A tyrosine on a helix of this Deinococcus protein, a DNA-binding transcriptional regulator of the Xre family, stands out in a site that also offers a second tyrosine, a proline and several polar and basic side chains. A 71-residue minibinder lays two helices across this surface.

Target sequence: MSYTHWKLASLLAERGFSAYALAKASGISQPNTIYRIAKPGHEPKRVDLPTLTAVLDGLRKLTGEDIQIADVLEYVPDLES

Starting binder: SNEELAELAESTLDNIIATGMSILDTLEKIIAASGGKNPKLIRLFKRTEPIVDEIISKAIDIVDEIKEALQ

Predicted complex (target, then binder):
Amino acid sequence: MSYTHWKLASLLAERGFSAYALAKASGISQPNTIYRIAKPGHEPKRVDLPTLTAVLDGLRKLTGEDIQIADVLEYVPDLES
Amino acid sequence: SNEELAELAESTLDNIIATGMSILDTLEKIIAASGGKNPKLIRLFKRTEPIVDEIISKAIDIVDEIKEALQ
């Protein structure tokens, strides 16, 4: 079965940043959104594109790295279909 | 209605998150006002941040359980 895998929590942990730091750096008006998608083990059913942009911008500010979508979201195809 | 009750639970979560972030934001402002280098305040912030994060994490779990029970 194919699926997507959300990697935000692991990326934050690897880089030593908190959900609080990301919420501040992303500038998003509803921090509930950040805390939910940054919770370890969480696979969100939905992430609005403006939210995704804010997360990527925030991660780039915090890390100084060229963070891209593939760093926070992975597609895993079904090799047996 | 169960939709209104689910909205109440989600609104409560928003308030919990806002309060947790306000605690951290207040600590950051106090650190800045003290010159940004007070080690006791910096250690307090670093200890407080994971506590706030855990409170919010557990609150999310509880709210999700409430919403699931209302389905």
């Amino acid at each position: 079965m194919s699926y997507t895998h959300w990697k935000l929590a692991s990326l934050l942990a690897e880089r030593g940043f908190s959900a609080y730091a990301l919420a501040k750096a992303s500038g998003i008006s509803q921090p509930n959104t950040i805390y939910r998608i940054a919770k370890p083990g969480h696979e969100p059913k939905r992430v609005d594109l403006p939210t995704l942009t804010a997360v990527l911008d925030g991660l780039r500010k915090l890390t100084g790295e060229d963070i891209q979508i593939a760093d926070v979201l992975e597609y895993v195809p079904d090799l047996e279909s | 209605s169960n939709e209104e009750l689910a909205e109440l639970a989600e609104s409560t979560l928003d308030n919990i998150i806002a309060t947790g972030m306000s605690i951290l934001d207040t600590l950051e402002k106090i650190i800045a006002a003290s010159g940004g280098k007070n080690p006791k305040l910096i250690r307090l912030f670093k200890r407080t941040e994971p506590i706030v994060d855990e409170i919010i994490s557990k609150a999310i779990d509880i709210v999700d359980e409430i919403k699931e029970a209302l389905q």

All structures and binding effects described here come from computation rather than experiment.

Initially, the binder's Met21, Leu24, Glu28, Phe45 and Glu49 surround target Tyr20, while its Ile17, Met21, Ile56 and Ile60 rest against target Tyr35. Acidic binder residues pair with the target's Lys24, Arg36 and Lys39. Each round makes swaps in the parent sequence, the best binder so far, and they carry forward only if predicted affinity increases.

Round 1 combines Glu10→Gln, Leu24→Asn, Phe45→Leu and Glu49→Asp, and predicted affinity decreases. Gln10 holds target Arg36 by a hydrogen bond instead of a salt bridge, and the hydrogen bonds to target Asn32 disappear. Neither Leu45 nor the shorter Asp49 lies against target Tyr20, so polar and packing losses may both contribute.

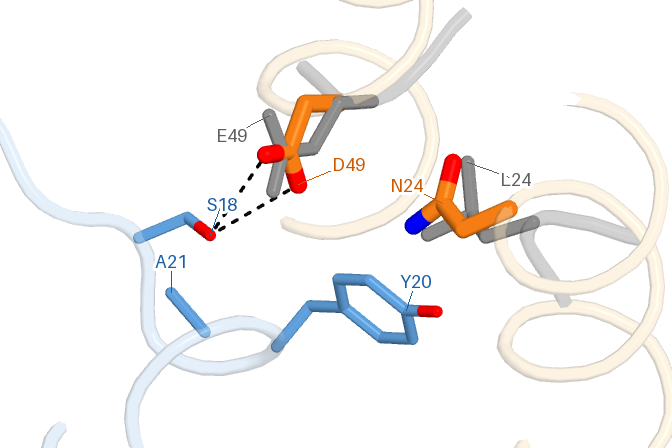
Glu49→Asp and Leu24→Asn near target Ser18, Tyr20 and Ala21, with old side chains gray, new ones orange and target residues blue. These views use one predicted model apiece and draw its polar contacts as dashes; the text counts only contacts that most of the models share.

With Ile17→Leu, Leu24→Val, Asp25→Val and Glu28→Lys in round 2, predicted affinity decreases sharply. The binder cannot be placed reliably, so its new contacts are unknown. Removing the acids that pair with target Lys24, and putting a positive charge there, is a plausible cause.

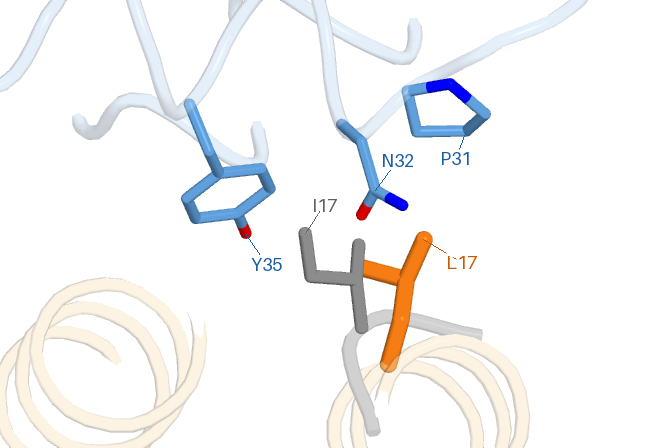
Ile17→Leu beside target Pro31, Asn32 and Tyr35.

Round 3, Leu13→Arg with Ile60→Phe, brings a large decrease in predicted affinity. Phe60 keeps the isoleucine's neighbours, but binder Glu10 loses target Asn32 and Arg36, and binder Ser57 loses target Lys39. The bulkier side chains may disturb these polar pairings.

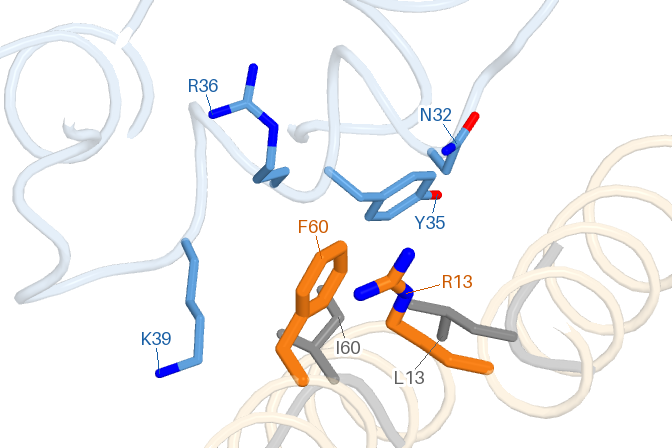
Ile60→Phe and Leu13→Arg with target Asn32, Tyr35, Arg36 and Lys39.

In round 4, Leu24→Asn, Asp25→Glu, Ile56→Leu and Ile60→Ser decrease predicted affinity steeply. No dependable model of the complex emerges, although polar residues at 24 and 60 would be expected to thin the hydrophobic cover on the target's tyrosines.

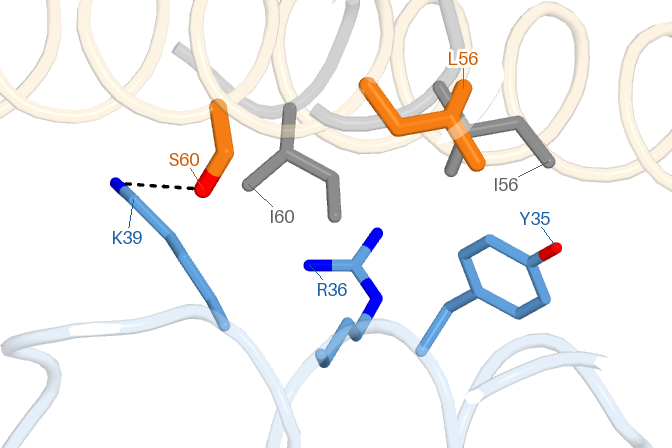
Ile60→Ser and Ile56→Leu facing target Tyr35, Arg36 and Lys39.

Round 5 introduces Glu10→Asp, Leu24→His, Glu28→His and Glu49→Leu; predicted affinity decreases. The histidines still lie against target Tyr20, but the glutamates' hydrogen bonds and salt bridges are gone. Asp10 keeps its charge yet only grazes target Arg36, suggesting that reach matters there.

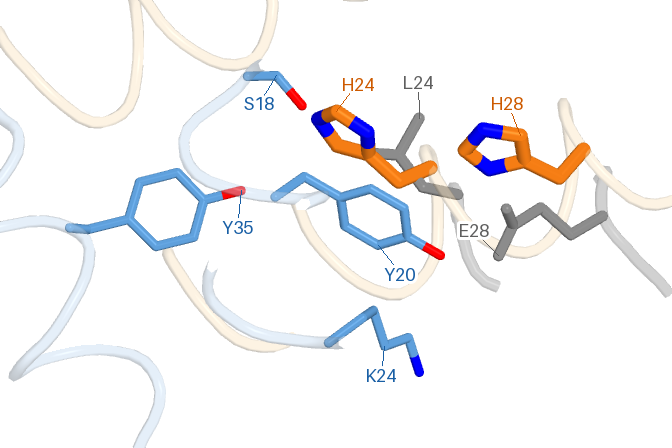
Glu28→His and Leu24→His around target Tyr20 and Lys24.

After Glu10→Phe and Asp14→Tyr in round 6, predicted affinity decreases. Tyr14 leans on target Asn32, but neither ring replaces the hydrogen bonds to that amide, and Phe10 cannot form a salt bridge with target Arg36. This patch appears to prefer polar partners.

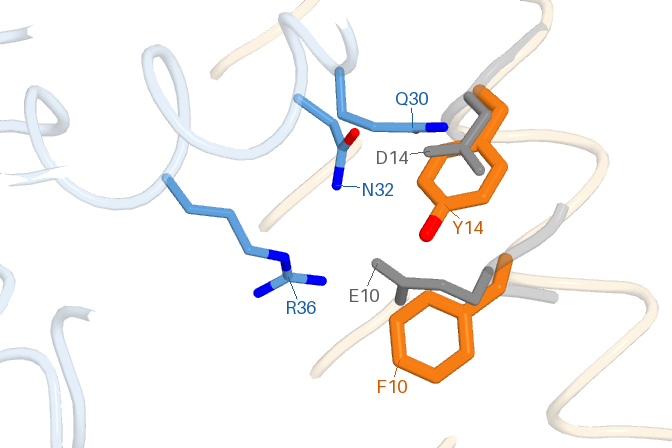
Glu10→Phe and Asp14→Tyr near target Gln30, Asn32 and Arg36.

Round 7 makes the single swap Asp53→Glu, and predicted affinity increases, so Glu53 enters the parent sequence. The longer acid brushes the target's Ser18 and Ala19 instead of its Ala19 and Tyr35. Such faint contacts do not explain the gain.

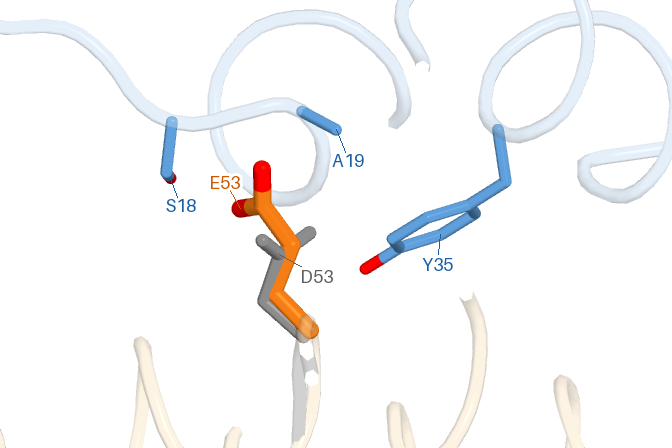
Asp53→Glu beside target Ser18, Ala19 and Tyr35.

Ile56→Leu, alone in round 8, decreases predicted affinity greatly. Leu56 still meets target Tyr35, and binder Glu53 even gains a hydrogen bond to the backbone of target Tyr20, so the contacts offer no explanation. Leucine branches farther from the backbone, a shape that may fit poorly here.

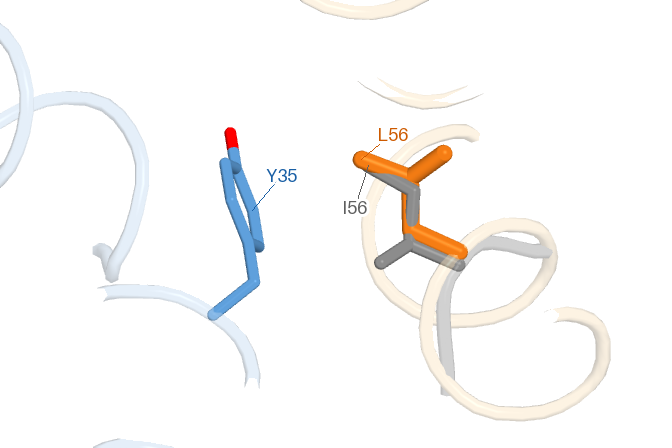
Ile56→Leu against target Tyr35.

Round 9 pairs Met21→Val with Ile56→Ala and leaves predicted affinity about the same, so the parent sequence stands. Both smaller residues keep their target partners, and binder Val52 takes up contact with target Tyr35 as binder Ile60 loses it. Such repacking may explain why alanine is tolerated in this pair when leucine alone is not.

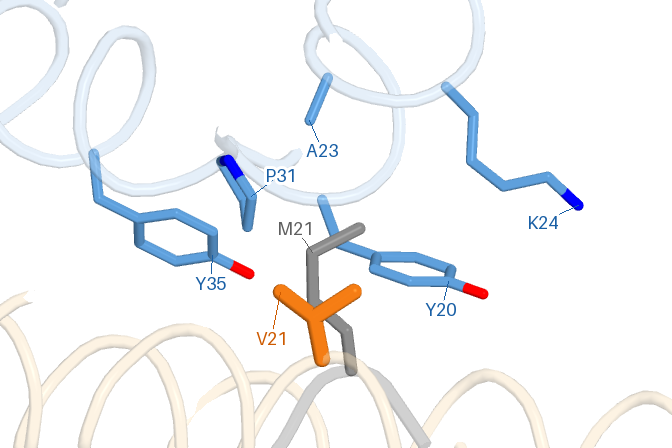
Met21→Val among target Tyr20, Pro31 and Tyr35.

Under Ile17→Gln, Asp25→Phe, Glu53→Phe and Asp64→Tyr in round 10, predicted affinity decreases sharply. Salt bridges from positions 25 and 64 to target Lys24 and Arg36 vanish, and Gln17 no longer covers target Tyr35. Phe53 finds new packing, including target Ala19 and Tyr35, but apparently not enough to compensate.

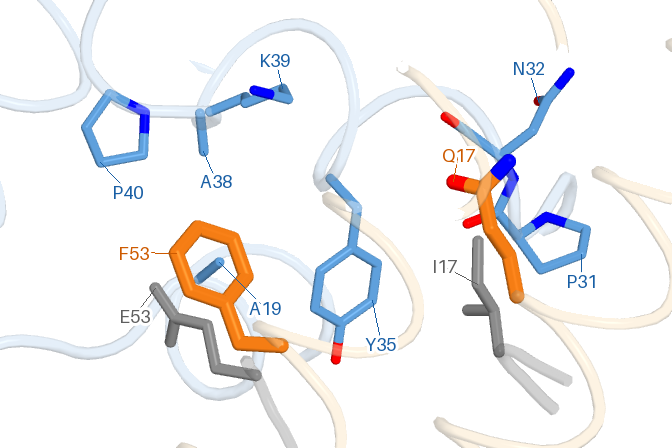
Ile17→Gln and Glu53→Phe with target Ala19, Pro31, Asn32 and Tyr35.

Round 11 tests Glu28→Ile and Glu49→Lys, which strongly decrease predicted affinity. Ile28 stays against target Tyr20 but cannot hydrogen-bond to it or pair with target Lys24, while Lys49 only skims target Ser18. Binder Phe45 also leaves the tyrosine, and new hydrogen bonds from binder Glu53 seem unable to offset these losses.

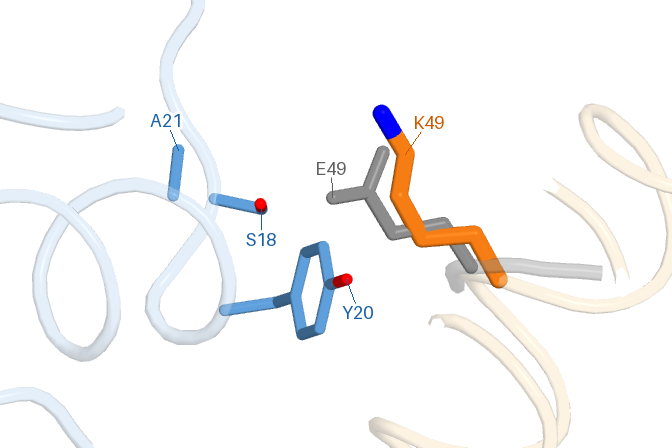
Glu49→Lys near target Ser18, Tyr20 and Ala21.

Asp14→Ser and Ile56→Gln follow in round 12, and predicted affinity decreases. Ser14 preserves the hydrogen bond to target Asn32, and Gln56 still touches target Tyr35, though an amide may suit that ring less well. Binder Asp25 and Glu49 also lose some contact with target Tyr20.

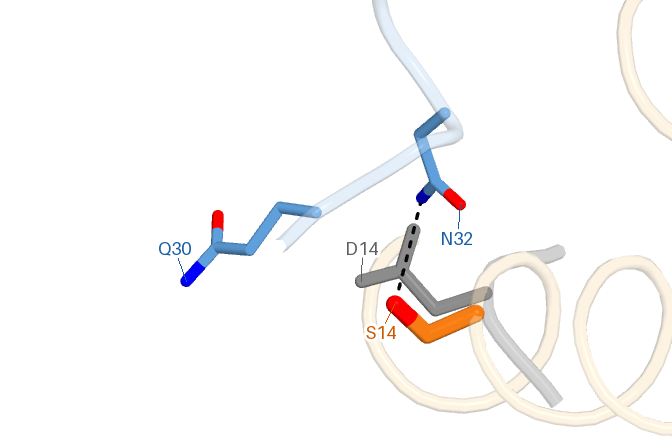
Asp14→Ser beside target Gln30 and Asn32.

In round 13, the binder swaps Thr12→Ile, Asn15→Arg, Lys29→Ala and Pro39→Lys increase predicted affinity, and all are kept. None of these positions holds a lasting target contact before or after, and binder Glu28 loses its salt bridge to target Lys24. The gain may instead reflect steadier binder helices.

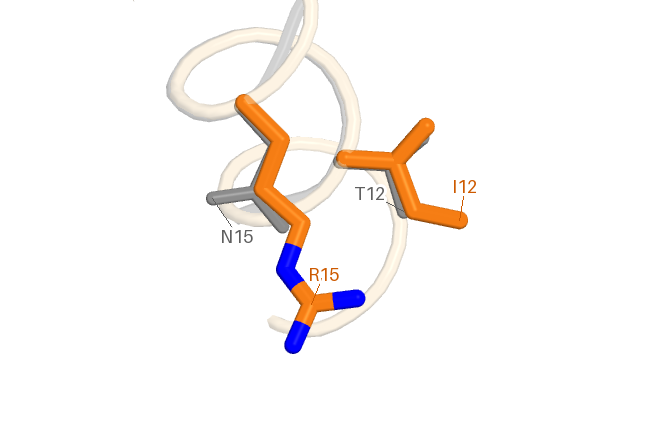
Thr12→Ile and Asn15→Arg, with no target residue close enough to draw.

Round 14 applies Asp25→Tyr, Phe45→Trp, Glu49→His and Ser57→Trp, giving a large decrease in predicted affinity. Tyr25 keeps a backbone hydrogen bond with target Tyr20 but forfeits the salt bridge to target Lys24, although binder Glu28 regains its own. Trp45 disengages, and His49 lacks the hydrogen bond to target Ser18. These losses seem to outweigh Trp57's new packing against target Lys39 and Pro40.

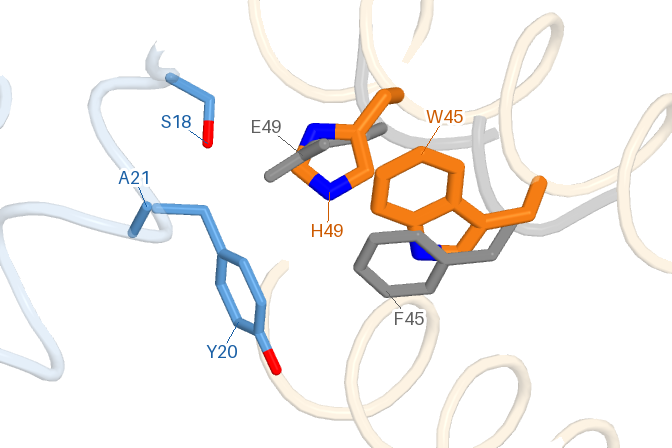
Glu49→His and Phe45→Trp around target Ser18, Tyr20 and Ala21.

With Ala32→Lys and Arg47→Lys in round 15, predicted affinity is essentially unchanged. Neither position engages the target with either side chain, and neither swap is retained.

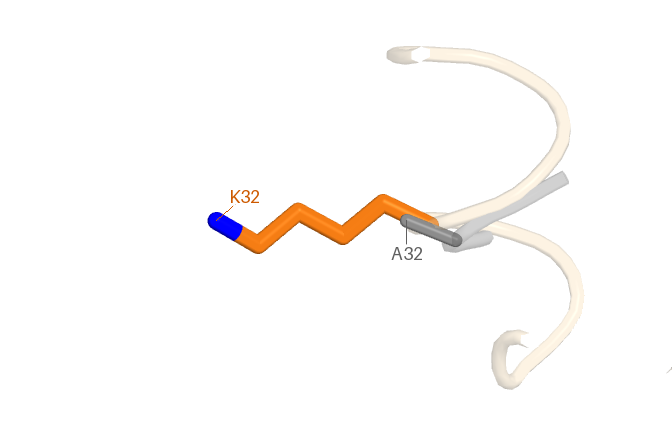
Ala32→Lys, with no target residue near enough to show.

Round 16 tries Leu13→Phe by itself, and predicted affinity decreases steeply. Leucine lightly touches target Asn32 and Arg36, whereas phenylalanine makes no lasting contact, and binder Glu10 loses its hydrogen bond to target Asn32. The same bond disappears in round 3, suggesting that bulk at position 13 unsettles its neighbour.

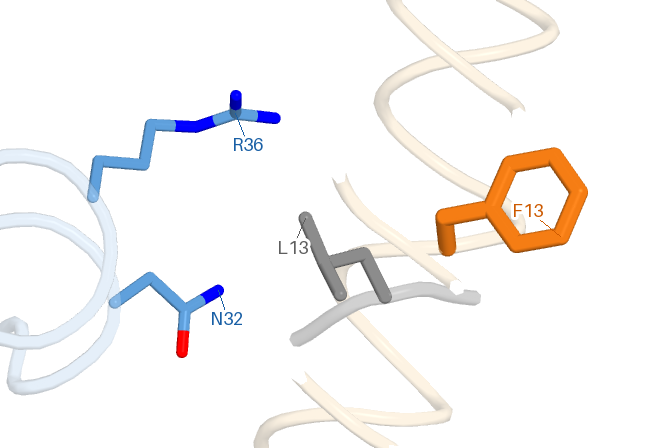
Leu13→Phe near target Asn32 and Arg36.

Ile31→Val, Asn38→Ser, Pro50→Lys and Glu54→Lys together increase predicted affinity in round 17 and join the parent sequence. Neither the old nor the new residues contact the target steadily. Removing a proline from the second helix could stabilize it, but no swap is tested separately.

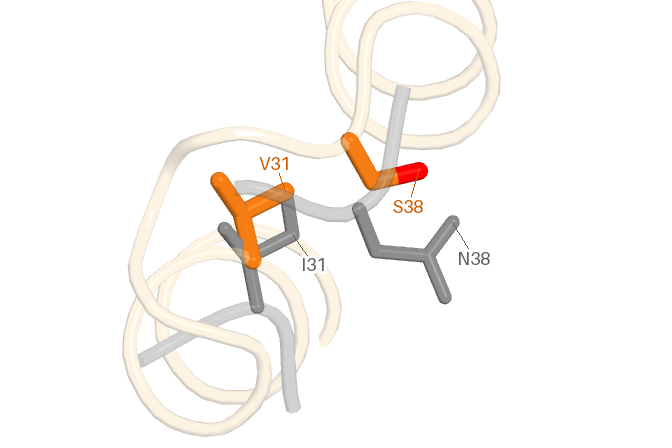
Ile31→Val and Asn38→Ser, with no target residue in drawing range.

Round 18 combines Ile30→Leu and Ser57→Gln; predicted affinity increases, and both are adopted. Gln57 lies against target Lys39 where serine formed a hydrogen bond, while position 30 stays off the interface. Either the new packing or a change within the binder could be responsible.

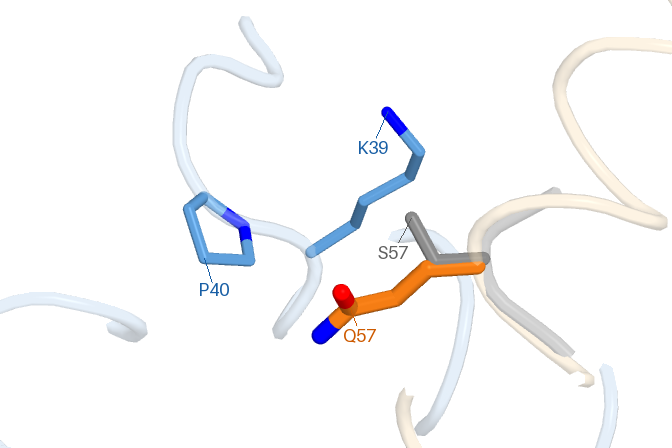
Ser57→Gln beside target Lys39 and Pro40.

The best design carries the swaps of rounds 7, 13, 17 and 18. Its interface is modelled with confidence, and its predicted affinity is far above that of the starting binder.

Final binder: SNEELAELAESILDRIIATGMSILDTLEALVAASGGKSKKLIRLFKRTEKIVEKIIQKAIDIVDEIKEALQ

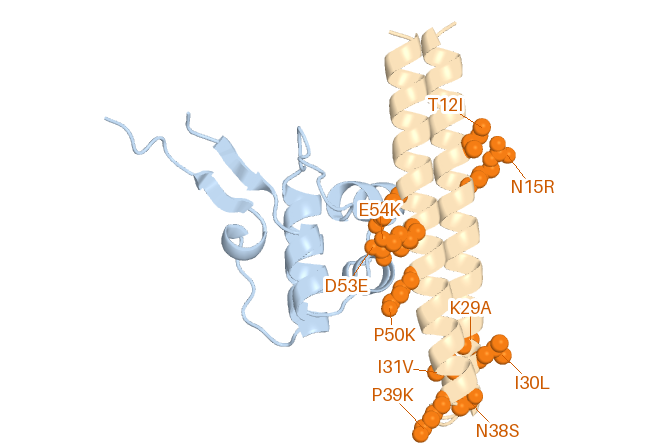
The final complex, with the target pale blue, the binder pale orange and side chains that differ from the start as orange spheres.

For this target, the predictions favor a hydrophobic centre with an acidic rim. The binder's Ile17, Met21, Leu24, Phe45, Ile56 and Ile60 cover the target's Tyr20, Pro31 and Tyr35, with smaller nonpolar residues tolerated together at 21 and 56. Around them, binder Glu10 and Asp14 hydrogen-bond to target Asn32, while binder Asp25, Glu28, Glu49 and Glu53 do so along the target stretch from Ser18 to Tyr20. Salt bridges link binder Asp25 to target Lys24, binder Asp61 to target Lys39, and binder Glu10 and Asp64 to target Arg36.

The predictions disfavor bulk at binder position 13, leucine at 56 and, judging from combined swaps, aromatic, hydrophobic or basic replacements for the rim acids. They favor preserving that interface, with glutamate at 53, glutamine at 57 alongside leucine at 30, and sets of changes away from the target that include replacing prolines in the second helix.